# An antibody Fv against a TrfB-related DNA-binding protein

A surface that mixes opposite charges with exposed aliphatic side chains poses a chemical problem: a binder has to cover the nonpolar parts without leaving the charged groups stripped of water and unpaired. The site on this TrfB-related DNA-binding protein, from an unclassified Ideonella, was such a surface, with a glutamate and an arginine one helical turn apart.

Target sequence: MKMTEAQFDCIAELIRSKDPARQGARLVLLHDVPNAEAARSVGVTPQSVHRATKRFVEVHERLRRLYK

Starting Fv: VH: EVKLEESGGGLVQPGGSMKLSCVASGFTDTYYAMNWVRQSPEKGLEWVAEINDALNPPVTYYAESVKGRFTISSDKSKRSVYLQMNNLRAEDTGIYFCSLRIKGHEYWGQGTLVTVSS VL: QAVVTQESALTTSPGETVTLTCRSSTGAITEGDDANWVQEKPDHLFTGLIGGTSKRTPGVPARFSGSLIGDKAALTITGAQTDDEAIYFCALLYRLDYVFGGGTKLTVL

The predicted pose of the binder on its target:
């Protein structure tokens, strides 16, 4: 599921997401970079990026349900 | 259509140096990685180096077999990647391919032959 | 050093479904990992097929699909064609290294 850059930045502030995991999640969610490649690029484990992307997607889906 | 074209291969003596070039076109993406991969009868397909200059600073990676001898670099404005190969050895002989990875998808050139022999 | 292992050769027939597998020496290939598939045809013509384990590269026929099966990555060709006769490489992305398997020679008779 593709979120916009503005949505990503808003969610990042709300959940207080921080680099390097935030940058990994940005690569996956905004640029369609595969998870392991994103993790390698920002210097963290694939699990760290996977956890971060799940947090973003969960919040994104909750907000979408609220505003529908 | 994504296109890649390698150049710079040839014959070189052991201990010598050579620089490979690759130009990529046919895409508009701003986040991508450029790679060098080589193929030889002895070792099959072997990844050599990668550069991602969409990051600041750019990030590079090298196979252990080439660290300290090879340097990957890029010119983003020309969508070009280079491989400076120093202190070449016979085992560096092979066909060198440039490849482009965008969103996990790989696009390959036709390769340039490097022969390291006396 | 991580090793990527593939079947050395497989034979299939036109219209059949065939599955090629890719195994990592470091453990199971899981959803957070990246397994890529590349096809080689004569003369050294390489075409990327699958990126990120399951994402078909634009322009690649729909009969090619990537997945995880058990601890391995898999490339499945549903309805093999005679021009699918080629060598298929799996590549895995580790922390610092990108590692190719030895390739699977697929024969279509």
């Amino acid at each position: 599921m593709k979120m916009t850059e503005a949505q990503f930045d808003c969610i990042a502030e709300l959940i207080r997401s921080k680099d390097p995991a935030r940058q990994g999640a940005r690569l996956v969610l905004l640029h369609d970079v595969p998870n392991a490649e994103a993790a390698r690029s920002v210097g963290v484990t694939p699990q760290s990026v996977h956890r971060a992307t799940k947090r973003f997607v969960e919040v994104h889906e909750r907000l979408r349900r609220l505003y529908k | 259509e994504v296109k890649l074209e390698e150049s710079g291969g040839g014959l070189v003596q052991p201990g010598g140096s050579m620089k490979l070039s690759c130009v990529a076109s046919g895409f508009t993406d701003t986040y991508y990685a450029m790679n060098w991969v080589r193929q030889s009868p002895e070792k099959g397909l072997e990844w050599v180096a990668e550069i991602n200059d969409a990051l600041n600073p750019p990030v590079t990676y090298y196979a252990e077999s080439v660290k300290g001898r090879f340097t990957i670099s890029s010119d983003k404005s020309k969508r070009s990647v280079y491989l400076q190969m120093n202190n070449l050895r016979a085992e560096d002989t092979g066909i060198y391919f440039c490849s482009l990875r965008i969103k996990g998808h790989e696009y390959w050139g036709q390769g340039t032959l490097v022969t390291v022999s006396s | 050093q991580a090793v990527v292992t593939q079947e050395s050769a497989l034979t299939t027939s036109p219209g059949e479904t065939v599955t090629l597998t890719c195994r990592s020496s470091t453990g199971a290939i899981t959803e957070g990992d990246d397994a890529n598939w590349v096809q080689e045809k004569p003369d050294h013509l390489f075409t990327g097929l699958i990126g990120g384990t399951s994402k078909r590269t634009p322009g690649v026929p729909a009969r090619f699909s990537g997945s995880l099966i058990g601890d391995k990555a898999a490339l499945t060709i549903t309805g093999a064609q005679t021009d699918d006769e080629a060598i298929y490489f799996c590549a895995l992305l580790y922390r610092l290294d990108y590692v190719f398997g030895g390739g699977t020679k697929l024969t279509v008779l």

Every structure and every effect on binding reported here was a computational prediction, not an experimental measurement. HC and LC mark the binder's heavy and light chains, and numbering is sequential along each chain. Each mutant was built on and compared with the incumbent, the best design up to that point.

## CDR-L3 and the heavy-chain loops around target E37 and R40

LC Y94->G ranked about level with the starting design, which remained the incumbent. The CDR-L3 tyrosine had only grazed target R40. Glycine made a backbone hydrogen bond to that residue while LC R95 lost its own, suggesting an even trade.

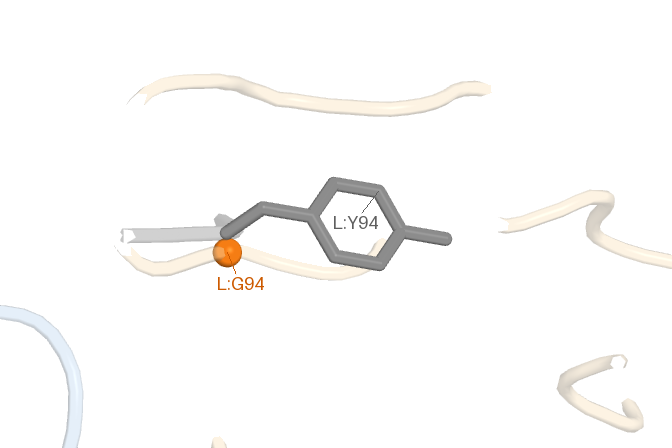
LC Y94->G, with no target residue near enough to draw, in the close-up colours of gray for the old side chain, orange for the new and blue for the target. Each close-up shows one of several predicted models, with close polar atoms joined by dashes; the discussion ignores those that don't recur across predictions.

HC Y31->W/HC A33->D was strongly disfavored by the calculation. In CDR-H1, the tyrosine had rested on target L27 and V33 and hydrogen-bonded to target S41, while the alanine lay at the edge of target E37. The mutant could not be placed reliably. A bulkier ring or an acid beside the glutamate could each have been responsible.

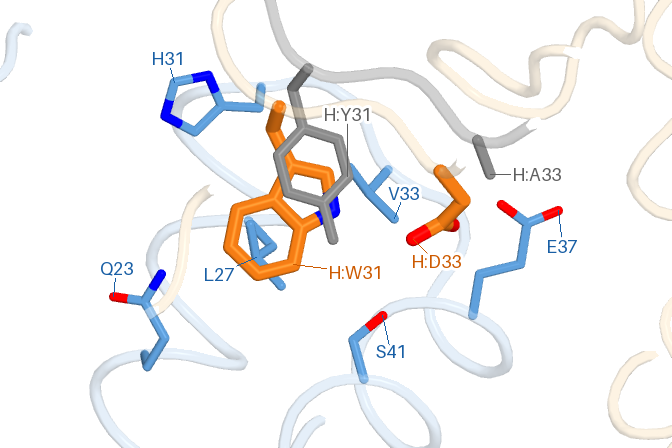
HC Y31->W/HC A33->D with target Q23, L27, H31, V33, E37 and S41.

HC A54->L/LC R95->S ranked better and became the incumbent. The CDR-H2 alanine had made no lasting contact, whereas leucine reached target V33 and E37, and nearby HC N52 gained a hydrogen bond to target E37. The CDR-L3 serine gave up the arginine's backbone bond to target R40, and HC Y61 also lost its bond there. Added nonpolar packing was a plausible cause, as was removing a positive charge near target R40, but neither swap was tested alone.

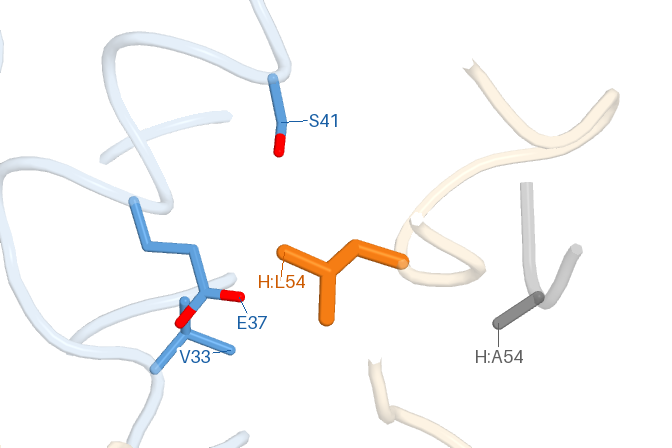
HC A54->L with target V33, E37 and S41, the old binder superimposed on the new pose.

With HC A33->P/LC S95->L, the modelled interface deteriorated sharply. Leucine added packing and a backbone hydrogen bond at target R40, and proline, like alanine, scarcely met target E37. However, HC N52 lost its bond to target E37 and HC L54 left target V33. Proline may have disturbed the neighbouring heavy-chain loops, though its effect could not be separated from the leucine's.

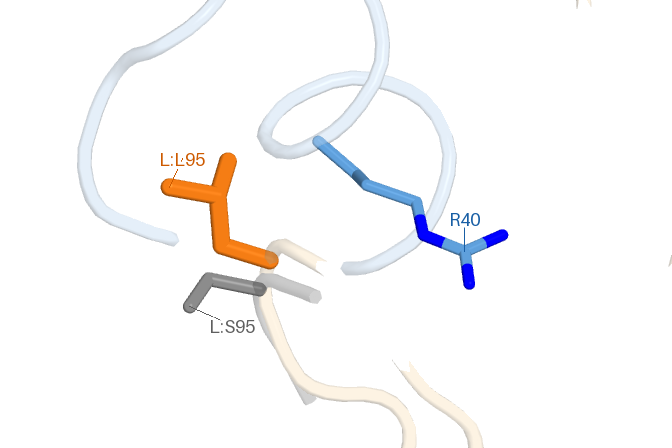
LC S95->L beside target R40.

HC R101->H ranked far worse. The CDR-H3 arginine had lain against target E37 and formed a salt bridge with it, while histidine kept no steady hold on the target. The salt bridge from HC K103 to target D32 also disappeared. Shorter and mostly neutral, histidine probably lacked both the reach and the charge for this position.

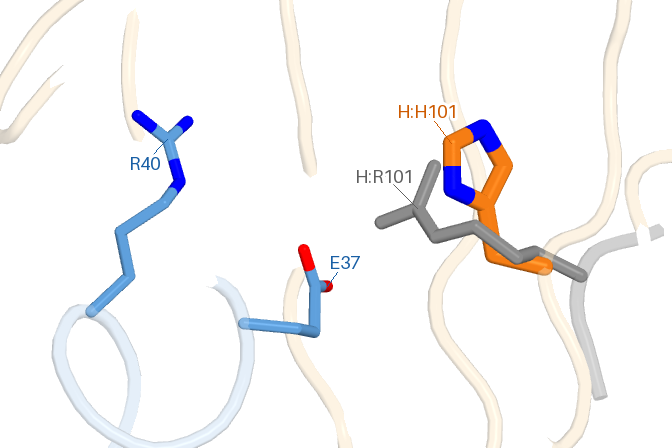
HC R101->H with target E37 and R40.

HC L55->P/LC Y94->M left the ranking essentially unchanged and was not kept. The CDR-H2 leucine had covered target Q23, S41 and V42, but proline only brushed S41. Methionine made no persistent contact, and LC L96 gained a backbone hydrogen bond to target R40. The contacts did not make clear why the lost packing cost so little.

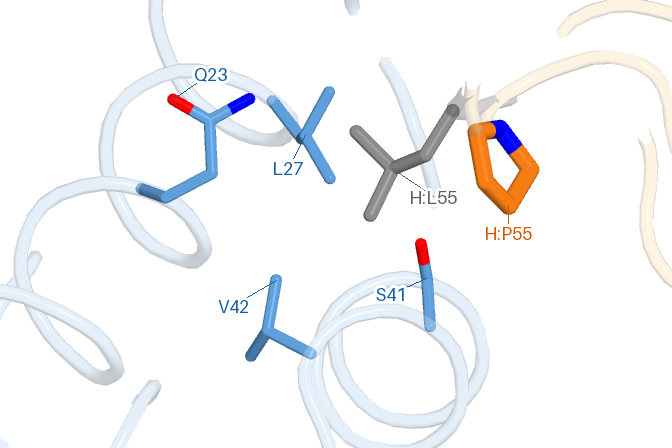
HC L55->P with target Q23, L27, S41 and V42.

The calculation was indifferent to LC Y94->F, so the incumbent stayed. Both rings made only marginal contact with target R40. Together with the glycine and methionine mutants, this suggested that the side chain at LC 94 contributed little.

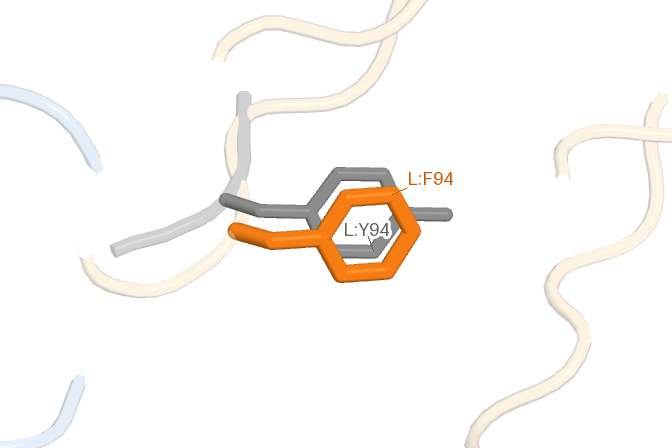
LC Y94->F, with no target residue close enough to be shown.

LC L96->I ranked about the same and was set aside. Where leucine had skimmed target R40, isoleucine made a backbone hydrogen bond to it. Elsewhere, hydrogen bonds from HC N52 and LC D34 to target E37, and from LC G32 to target A36, were lost, perhaps cancelling the gain.

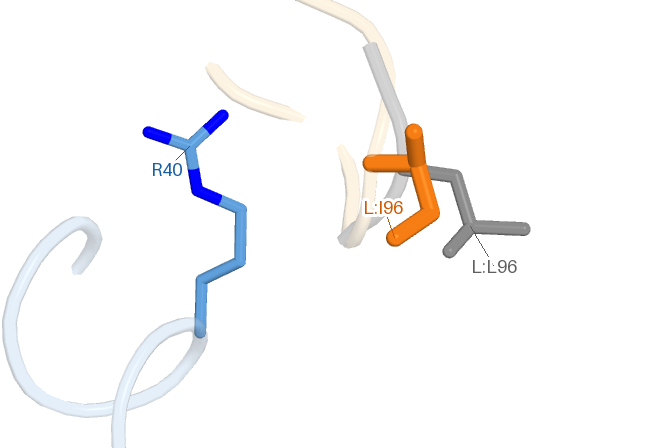
LC L96->I next to target R40.

## CDR-L1 and CDR-H2 on the flanks of the site

LC G32->T was predicted to improve binding and was carried forward. Glycine had offered only backbone hydrogen bonds, to target N35 and A36. Threonine kept the former, packed against target P46 and H50, and hydrogen-bonded to target Q47. With both a methyl and a hydroxyl, it appeared well suited to extending CDR-L1 onto this partly polar neighbouring helix.

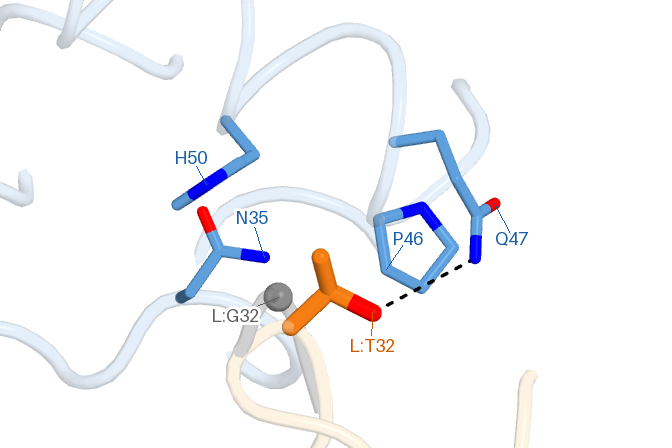
LC G32->T with target N35, P46, Q47 and H50.

HC N52->D was favored by the calculation and joined the incumbent. The asparagine had hydrogen-bonded to target E37, whereas aspartate bonded to target S41, whose hydroxyl is a natural donor for a carboxylate. LC K55 gained a hydrogen bond to the backbone of target D32 and LC L96 a backbone bond to target R40, while HC K103 lost its salt bridge to target D32. The benefit may therefore have come partly from this wider rearrangement.

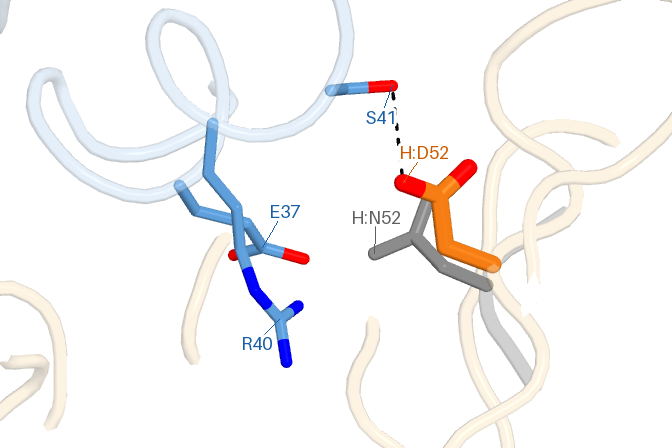
HC N52->D with target E37, R40 and S41.

HC L54->P was predicted to impair binding severely. By then the leucine sat against target L27, V33 and E37. Proline held none of these contacts, and adjacent HC L55 came away from target Q23 and V42. The swap probably both removed a useful nonpolar side chain and altered the shape of CDR-H2.

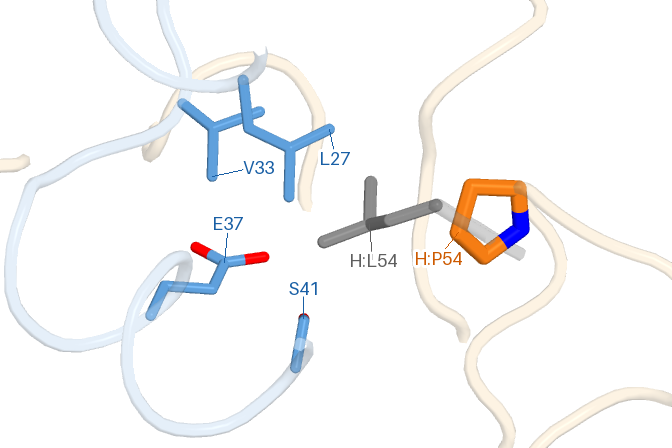
HC L54->P with target L27, V33, E37 and S41.

## CDR-H3 and CDR-L1 around target D32 to E37

HC D52->G/HC R101->Y ranked far below the incumbent. Glycine lost the hydrogen bond to target S41. Tyrosine still leaned on target E37 but could not replace the salt bridge, and HC L54 slipped off target L27 and V33. New packing elsewhere, including HC V59 on target G43, evidently did not compensate. Either swap, or both, could have caused the drop.

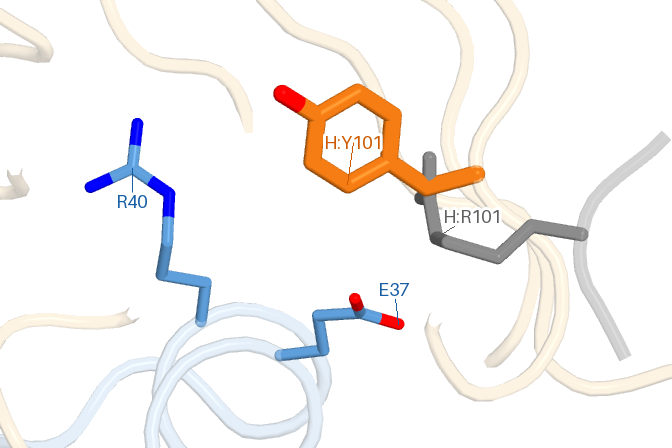
HC R101->Y with target E37 and R40.

HC R101->M was heavily disfavored. Methionine retained a long, flexible chain but removed the charge that had paired with target E37, and no trustworthy pose emerged. Read alongside the histidine and tyrosine mutants, this pointed to the salt bridge as the arginine's main contribution.

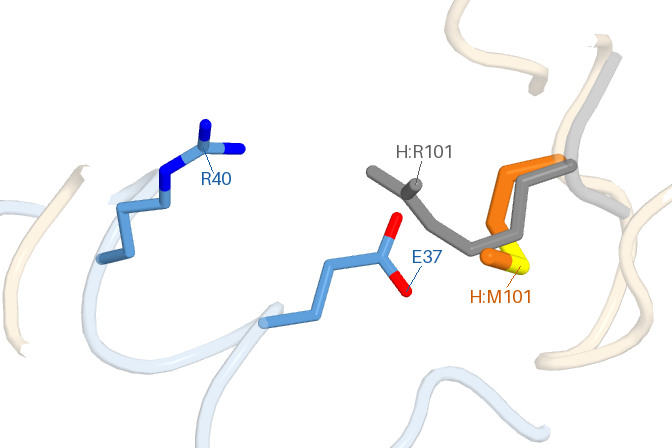
HC R101->M with target E37 and R40, the mutant overlaid on the earlier design's pose.

After LC D34->S, the modelled interface deteriorated greatly. The CDR-L1 aspartate had nestled against target P34 and A36 and hydrogen-bonded to the backbone of target N35, A36 and E37. Those last residues begin a helix, where exposed amide groups suit a carboxylate. The serine mutant had no dependable pose, but a shorter, neutral side chain would plausibly cap that helix less well.

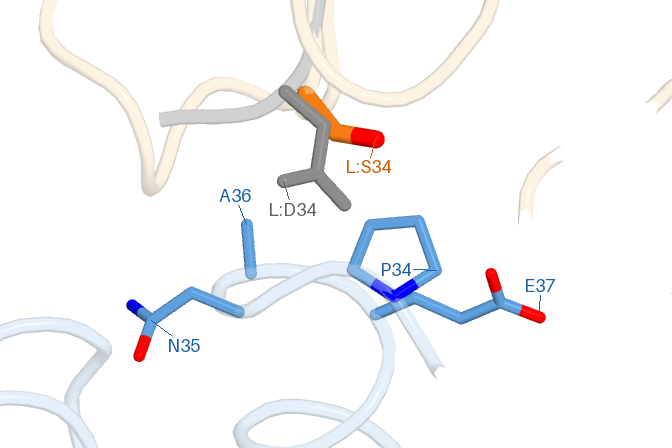
LC D34->S with target P34, N35, A36 and E37, the mutant overlaid on the earlier design's pose.

LC T32->L made no appreciable difference to the ranking, and threonine was retained. Leucine still touched target Q47 and H50 but lacked the threonine's hydrogen bonds and its contact with target P46. LC E31 also lost hold of target H50. The larger nonpolar surface may have made up for these losses, implying that covering this helix mattered more than having a hydroxyl.

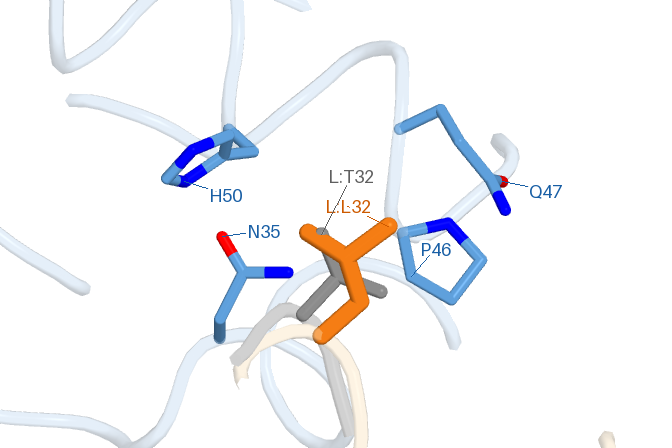
LC T32->L with target N35, P46, Q47 and H50.

LC D34->K ranked much worse. The aspartate lay near the like charge of target E37, so a lysine might have seemed complementary, yet the mutant could not be positioned with confidence. Lysine's ammonium group cannot accept hydrogen bonds from backbone amides. As with serine, the likely cost was the helix cap, which seemed to outweigh any relief of repulsion.

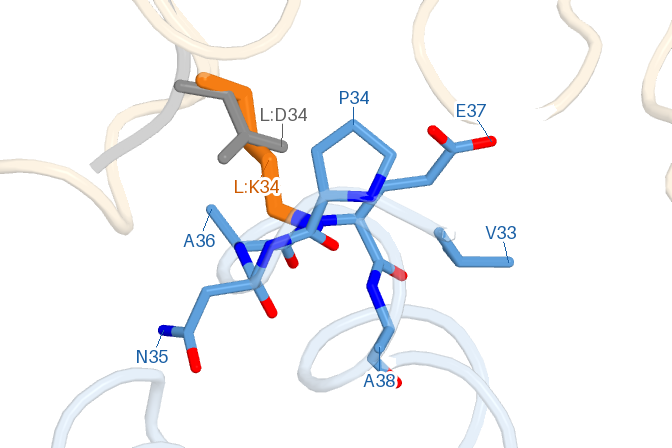
LC D34->K with target V33 through A38, the mutant overlaid on the earlier design's pose.

HC G104->H was predicted to impair binding. The CDR-H3 glycine had hardly reached target D32 and P34, while histidine packed against both and hydrogen-bonded to the backbone of target D32. Meanwhile HC L54 lost target L27, HC L55 lost target V42, and LC D34 lost its bond to the backbone of target E37. Making room for the ring may have displaced more valuable contacts.

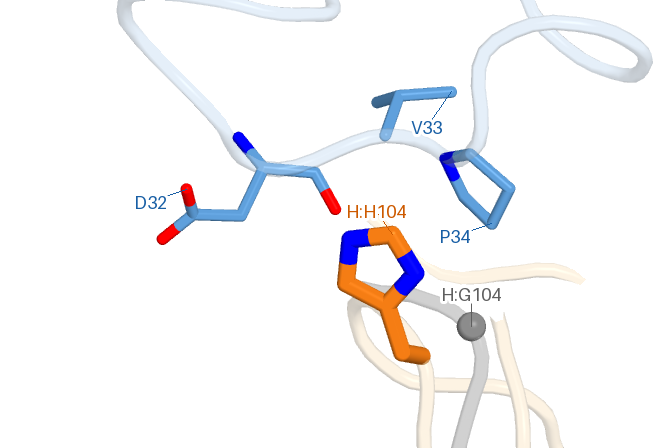
HC G104->H with target D32, V33 and P34.

## The whole interface

The best design carried HC N52->D/HC A54->L/LC G32->T/LC R95->S. It ranked far better than the starting Fv, and its interface was predicted with confidence.

Final Fv: VH: EVKLEESGGGLVQPGGSMKLSCVASGFTDTYYAMNWVRQSPEKGLEWVAEIDDLLNPPVTYYAESVKGRFTISSDKSKRSVYLQMNNLRAEDTGIYFCSLRIKGHEYWGQGTLVTVSS VL: QAVVTQESALTTSPGETVTLTCRSSTGAITETDDANWVQEKPDHLFTGLIGGTSKRTPGVPARFSGSLIGDKAALTITGAQTDDEAIYFCALLYSLDYVFGGGTKLTVL

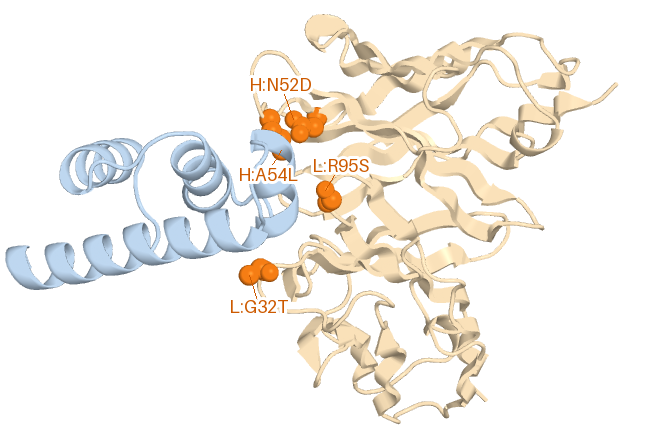
The whole final complex, with the target pale blue, the binder pale orange and side chains that differ from the start as orange spheres.

The predictions favored a binder centred on the target helix running from N35 to V42. The clearest preferences were for an aspartate at LC 34 to cap that helix and an arginine at HC 101 to pair with target E37. Target R40 was met by a salt bridge from HC E50 and packing from HC Y61, LC L93 and LC Y98, although these positions were never varied.

On one flank, the calculation preferred a leucine at HC 54 over target L27 and V33, and an aspartate at HC 52 to accept a hydrogen bond from target S41. On the other, it preferred a side chain at LC 32 able to reach target Q47 and H50, with threonine and leucine serving about equally. LC 94 tolerated varied side chains, and LC 96 a conservative swap.

The predictions argued against neutralizing or reversing LC D34, replacing HC R101 with a neutral residue, and placing proline at HC 54 or histidine at HC 104. Changes at HC 31 and HC 33 were also disfavored, though they were tried only in double mutants. New local contacts tended not to pay when established ones elsewhere were loosened.